The target is the DUF1727 domain-containing protein from an unclassified Dietzia.

Target sequence: MGADPAAAVRAVEVVDDVAGRYSTVDVDGRAAHLLLAKNPAGWQEALGMIDASADGLVIAVNGQVADGVDLSWLWDVRFESFEGVSVYASGERAADLSVRLSYAGVEHKLEPDPLSAIRRCPPGRVEVLANYTAFRDLGRAIAARKEQQP

Starting minibinder sequence: SEEKELLKKFPSLSRFFIELKKKGPLSEKERKKNLKIAKKLEKNLENGGFDPNSEDVKKFLRFLKNIKKKYFGI

Computed backbone of the complex, before any changes:
């Protein structure tokens, strides 16, 4: 229970090494399944891995140098609606992601902070799909939060 | 300009704007789809968890309101 913050961060980083696999982290009663995707094919595969019975879905997109900056790849990914799932568009580029999702007819809300987006989902299972720096930053935010807990 | 700077930062918004500027016949289906998108984006930005002082969000909302008025008369 008194988790080593470095171990929590390393668990997230191990998911990076296993190419699209996820780790599960508890956030205020949300079992957040973190999925990393780096390119359009990886995004398409990760979307197919999302548990259809999930209570929430957070899609987090940043546009930093390590992400490639240009978000045109969003249009090479097929986005589909998830019935009964609370969907949040998140990350530094959440507003632009929202344009893409709106074109696809995917119902969603905006919350640019991915940790906050997880907390806005109903308690239960939350799927989180992120590109590199959004995944990294979320992992760091989760680790920092756990350090502050007694 | 504010518009150009905004569209550089948000390439998906830029694609939406390009579709709106086309001077060809847009089908009624395409018109309804574009209006839905504009309304949804505006609602999402207004109700999202953004910093209320965010200049990007303010610029985005102004842009959406202007194009709704210009291209849809609302």
């Amino acid at each position: 229970m008194g988790a080593d913050p470095a171990a929590a961060v390393r668990a997230v980083e191990v998911v990076d090494d296993v190419a699209g696999r996820y780790s599960t982290v508890d956030v205020d009663g949300r079992a957040a399944h973190l999925l990393l995707a780096k390119n359009p094919a990886g995004w398409q595969e990760a979307l197919g891995m999302i548990d259809a019975s999930a209570d929430g879905l957070v899609i987090a997109v940043n546009g930093q140098v390590a992400d490639g900056v240009d978000l045109s790849w969003l249009w090479d990914v097929r986005f589909e609606s998830f019935e009964g799932v609370s969907v949040y568009a998140s990350g530094e580029r959440a507003a632009d992601l929202s344009v893409r999702l709106s074109y696809a007819g995917v119902e969603h809300k905006l919350e640019p902070d991915p940790l906050s987006a997880i907390r806005r989902c109903p308690p239960g299972r939350v799927e989180v799909l992120a590109n590199y720096t959004a995944f990294r930053d979320l992992g760091r935010a989760i680790a920092a939060r756990k350090e502050q807990q007694p | 300009s504010e518009e150009k700077e905004l569209l550089k930062k948000f390439p998906s918004l830029s694609r939406f704007f390009i579709e709106l500027k086309k001077k060809g016949p847009l089908s009624e289906k395409e018109r309804k789809k574009n209006l839905k998108i504009a309304k949804k984006l505006e609602k999402n930005l207004e109700n999202g968890g953004f910093d209320p002082n965010s200049e990007d969000v303010k610029k985005f909302l102004r842009f959406l309101k202007n194009i709704k008025k210009k291209y849809f008369g609302i």

All structures and outcomes described here are computed predictions, and none rests on a measurement of binding.

The first design carries K40→S, in the binder's third helix, and is predicted to be neutral. The lysine forms a salt bridge with target E107, whereas the short serine only grazes target S102. Binder P11 and L13 also lose contacts, while F10 gains one with target A95. The salt bridge appears dispensable, but removing it brings no advantage, so the starting design is retained.

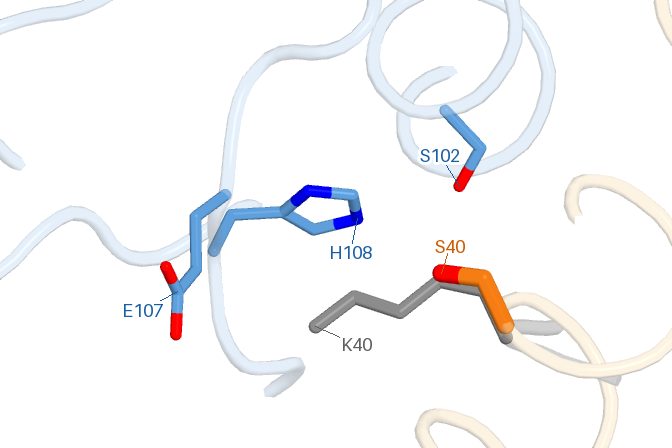
K40→S is shown with target S102, E107 and H108, with the old side chain in gray, the new one in orange and target residues in blue. Each close-up shows one of several predicted models, with close polar atoms joined by dashes; the text follows the consensus of the predictions, so the two can differ.

The loop substitution G48→T is computed to be unfavorable. Threonine rests against target L110, which glycine only brushes, so the contacts do not explain the loss. Glycine can adopt backbone angles that are difficult for a β-branched residue, and the loop may need that freedom.

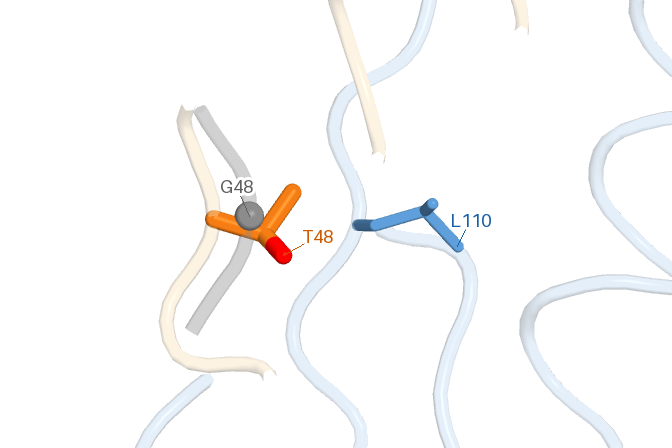
G48→T is shown beside target L110.

N47→E, in the third helix, gives a predicted gain. Neither residue makes a lasting contact with the target. Glutamate generally suits a helix better than asparagine does, so the benefit may arise within the binder itself. This becomes the best design so far, and E47 is carried forward.

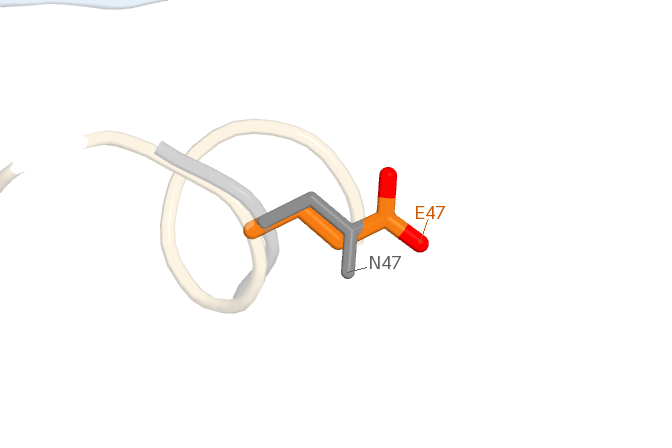
N47→E is shown with no target residue near enough to draw.

With L41→P, predicted affinity is far lower than for the best design so far. Leucine reaches from the third helix to target S98, V99 and S102, while the proline variant cannot be placed reliably on the target. Proline lacks the amide hydrogen needed for helical hydrogen bonding, so it probably distorts the helix as well as removing a hydrophobic contact.

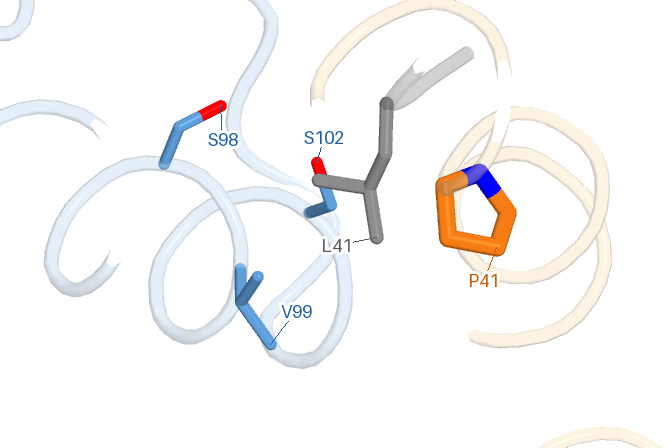
L41→P is shown with target S98, V99 and S102.

One turn earlier in the same helix, I37→N produces a large predicted loss. Isoleucine lies against target S102 and Y103, but asparagine keeps only the Y103 contact, and binder N44 loses its hydrogen bond to target S98. Burying a polar amide without a hydrogen-bonding partner is costly, which may explain the preference for a nonpolar side chain here.

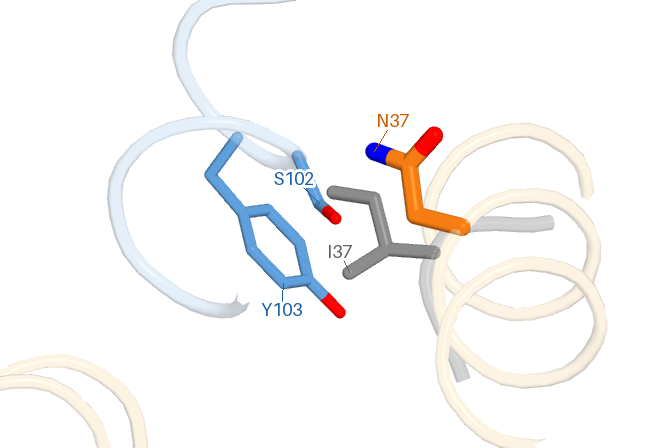
I37→N is shown with target S102 and Y103.

G49→Y, in the loop after the third helix, leaves predicted affinity about the same. The main-chain hydrogen bond with target L110 survives, and the ring adds contacts with target E111 and R120. However, binder N44 loses its interactions with target S98 and L110. These changes may offset each other, and the tyrosine is not kept.

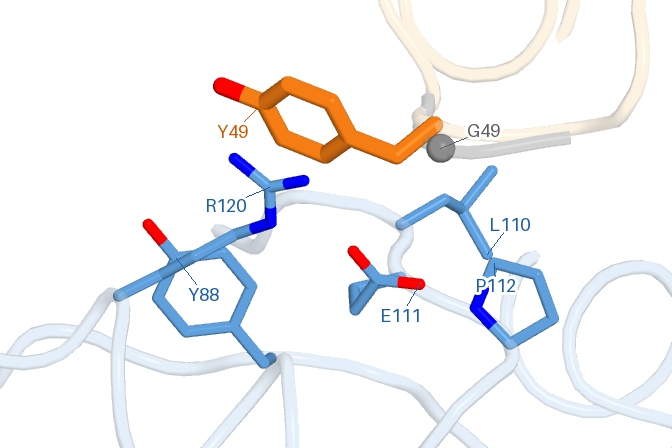
G49→Y is shown with target Y88, L110, E111, P112 and R120.

A38→I is predicted to strengthen binding. This third-helix position has no persistent target contact with either residue, although binder P11 now reaches target S72. The larger hydrophobic side chain may fill space within the binder and adjust how its helices meet the target. I38 joins E47 in the best design so far.

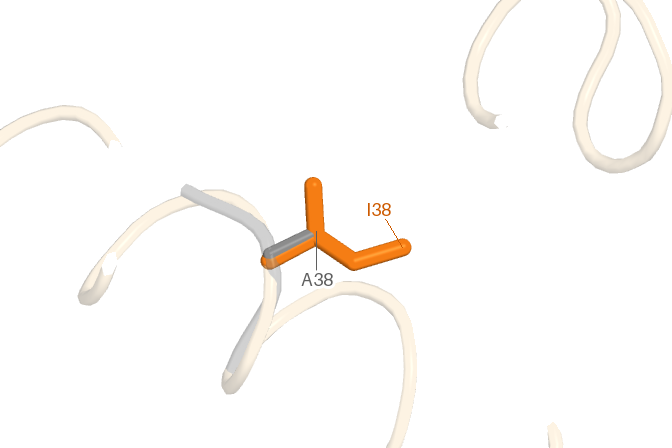
A38→I is shown with no target residue in drawing range.

In the second helix, E19→D is predicted to be deleterious. Aspartate forms a hydrogen bond to target Y103, which glutamate only skims, but the contact between binder P11 and target S72 disappears. Aspartate is also a poorer helix former, and these costs may outweigh the added hydrogen bond.

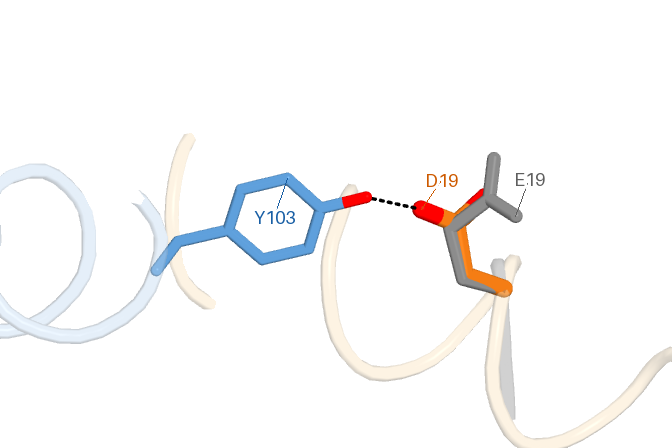
E19→D is shown beside target Y103.

The substitution P11→H is computed to be strongly unfavorable. Proline sits at the start of the second helix, against target L71 and S72, and with histidine the bound arrangement becomes uncertain. Proline is well suited to the first turn of a helix, where its compact ring probably both fixes the backbone and fits the target surface.

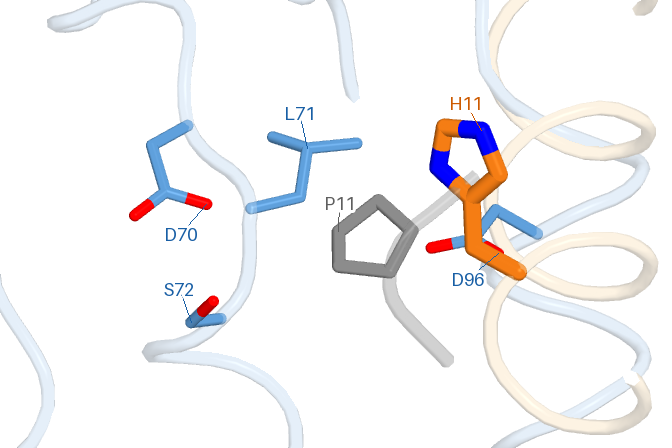
P11→H is overlaid on the earlier design's pose, with target D70, L71, S72 and D96.

Predicted affinity is lower with K33→G, in the third helix. The lysine's marginal contact with target Y103 vanishes, and binder I37 no longer meets target S102. Because so little direct contact is removed at position 33, a plausible cause is that flexible glycine loosens the helix that presents I37.

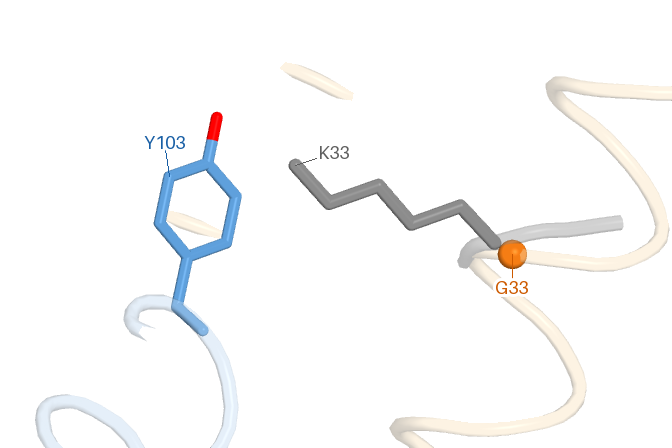
K33→G is shown beside target Y103.

F10→R, in the loop before the second helix, is predicted to weaken binding. Phenylalanine lies against target D96, whereas arginine only grazes A95 and D96 and forms no salt bridge. Binder P11 trades target L71 and S72 for D70, and binder K9 loses a backbone hydrogen bond with target R93. A new hydrogen bond from binder K40 to the backbone of target H108 apparently does not compensate. An acidic residue on the target thus need not call for a basic partner.

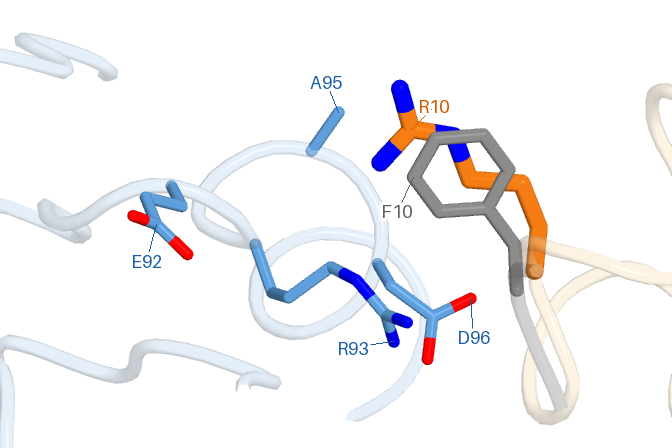
F10→R is shown with target E92, R93, A95 and D96.

A large predicted loss follows from S12→P, near the start of the second helix. Serine nestles among target W75, D96 and V99 and hydrogen bonds to D96 through both its side chain and its backbone. Proline can donate neither bond, which probably explains why no dependable complex is predicted. The same ring that suits position 11 is unsuitable one residue along.

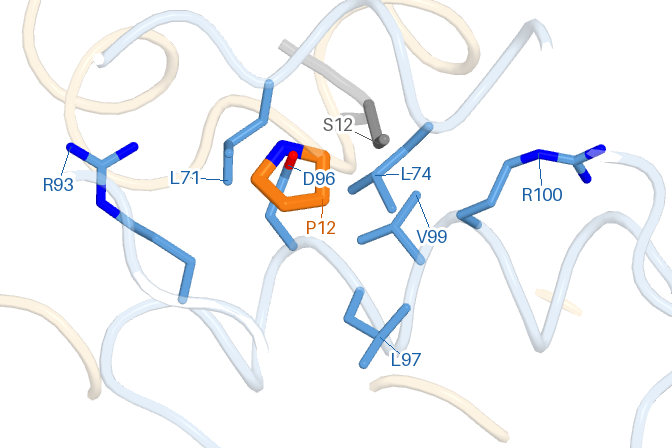
S12→P is overlaid on the earlier design's pose, with target L71, L74, R93, D96, L97, V99 and R100.

L45→R, in the third helix, is predicted to be highly deleterious. Leucine makes a hydrophobic contact with target L110, while arginine lies against target A95 instead. Farther away, binder F10 gains target A95, but P11 loses L71 and S72, and L13 loses its backbone hydrogen bond to target D96. A long, charged side chain in this nonpolar patch may shift the whole binder.

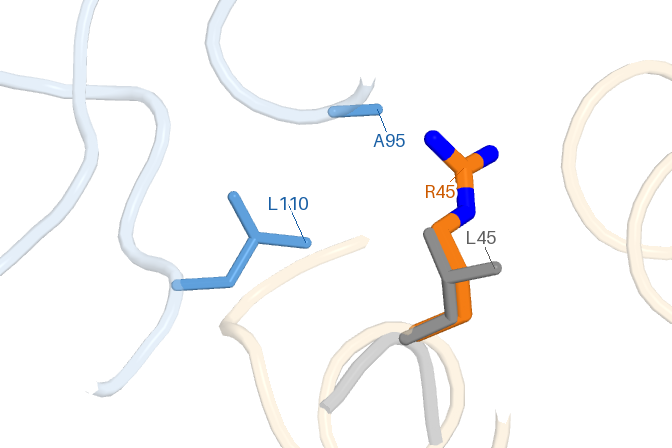
L45→R is shown with target A95 and L110.

The second-helix substitution R15→K is computed to be unfavorable. Both residues are positive and both contact target W75, but binder P11 loses target S72. The flat guanidinium group of arginine may fit against the indole ring better than the amine of lysine does, although the contacts alone do not establish this.

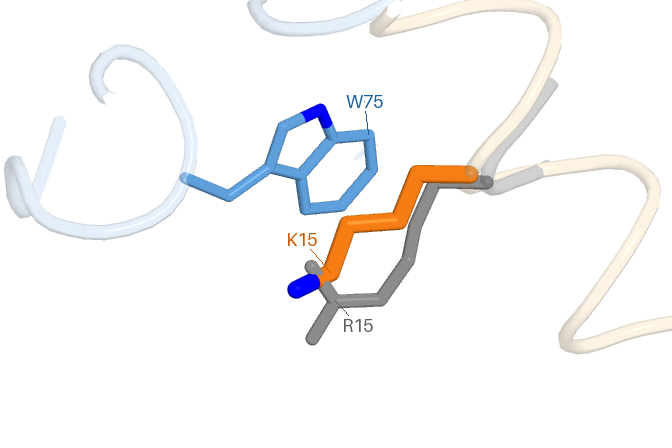
R15→K is shown beside target W75.

S54→D, in the loop before the fourth helix, is predicted to be beneficial. Neither residue engages the target consistently, and no contacts change elsewhere, so the interface offers no explanation. Aspartate often stabilizes the amino end of a helix and may do so here. D54 is added to the best design so far.

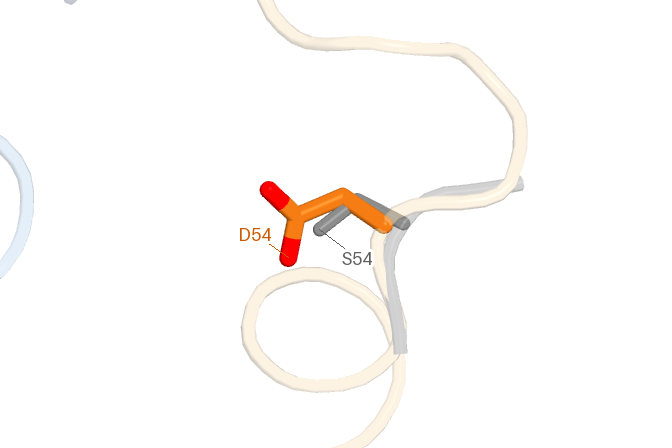
S54→D is shown with no target residue close enough to include.

L41→F is predicted to weaken binding greatly. Phenylalanine retains target V99 and S102 but loses S98. Binder N44, L45 and F50 gain contacts, yet L13 separates from target V99, and I37 from target S102 and Y103. The ring seems too bulky for the site and may lever its neighbors away. Together with the proline result, this suggests that position 41 needs a helix-forming side chain close to leucine in size and shape.

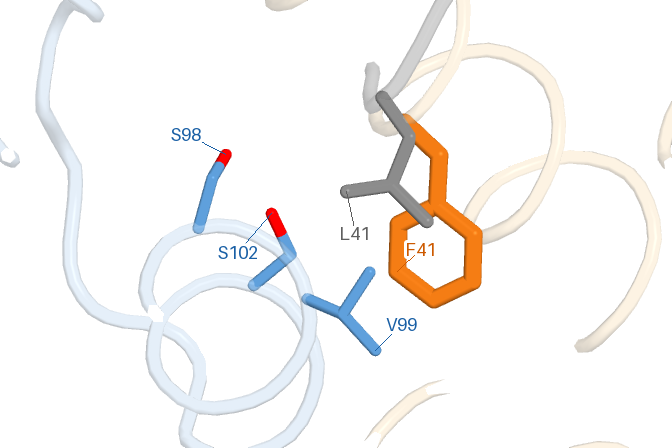
L41→F is shown with target S98, V99 and S102.

With N34→Y, in the third helix, predicted affinity is much lower. Asparagine has no stable target contact, yet the tyrosine variant has no well-defined position on the target. The contacts leave the cause open, though a large ring could crowd the binder's own fold or the edge of the interface.

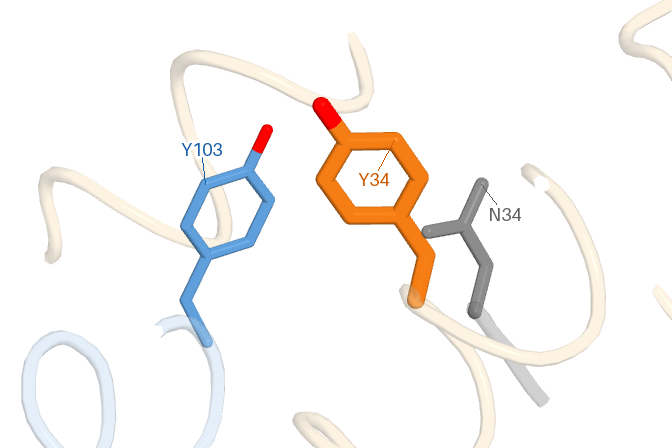
N34→Y is overlaid on the earlier design's pose, with target Y103.

The best design overall combines N47→E, A38→I and S54→D. Its interface is modelled with confidence, and its predicted affinity is far higher than that of the starting design.

Final sequence: SEEKELLKKFPSLSRFFIELKKKGPLSEKERKKNLKIIKKLEKNLEEGGFDPNDEDVKKFLRFLKNIKKKYFGI

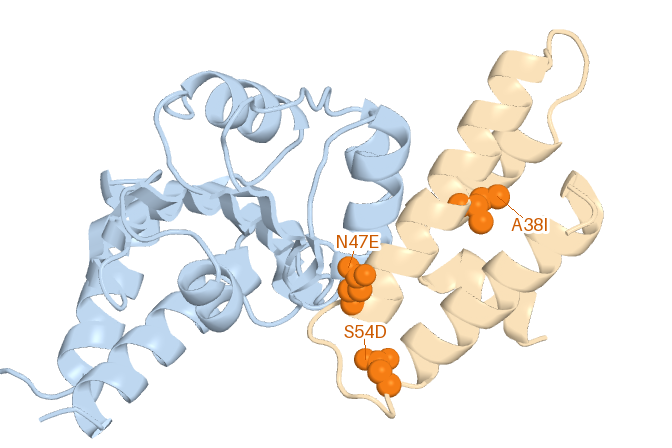
The final complex is shown with the target in pale blue, the binder in pale orange and the side chains of I38, E47 and D54 as orange spheres.

For this target, the predictions favor a binder that covers the helical surface from A95 to Y103, and the neighboring L110, with well-fitted nonpolar side chains. Binder I37, L41 and L45 appear to carry this surface, and each is best left aliphatic among the residues tried. Binder L13, F16, F50 and F60 extend the patch, although they are untested. A second anchor consists of an aromatic residue at binder position 10, proline at 11, a serine at 12 that hydrogen bonds to target D96, and arginine at 15 against target W75. The salt bridge from binder K40 seems to matter little.

The predictions disfavor polar or charged residues in the hydrophobic patch, proline at binder positions 12 and 41, aromatic bulk at 34 and 41, weaker helix formers at 19 and 33, and threonine in place of the loop glycine at 48. An added contact is not enough to improve a design. All three predicted gains come at positions without steady target contact, which favors preserving the interface residues while refining the framework that holds them.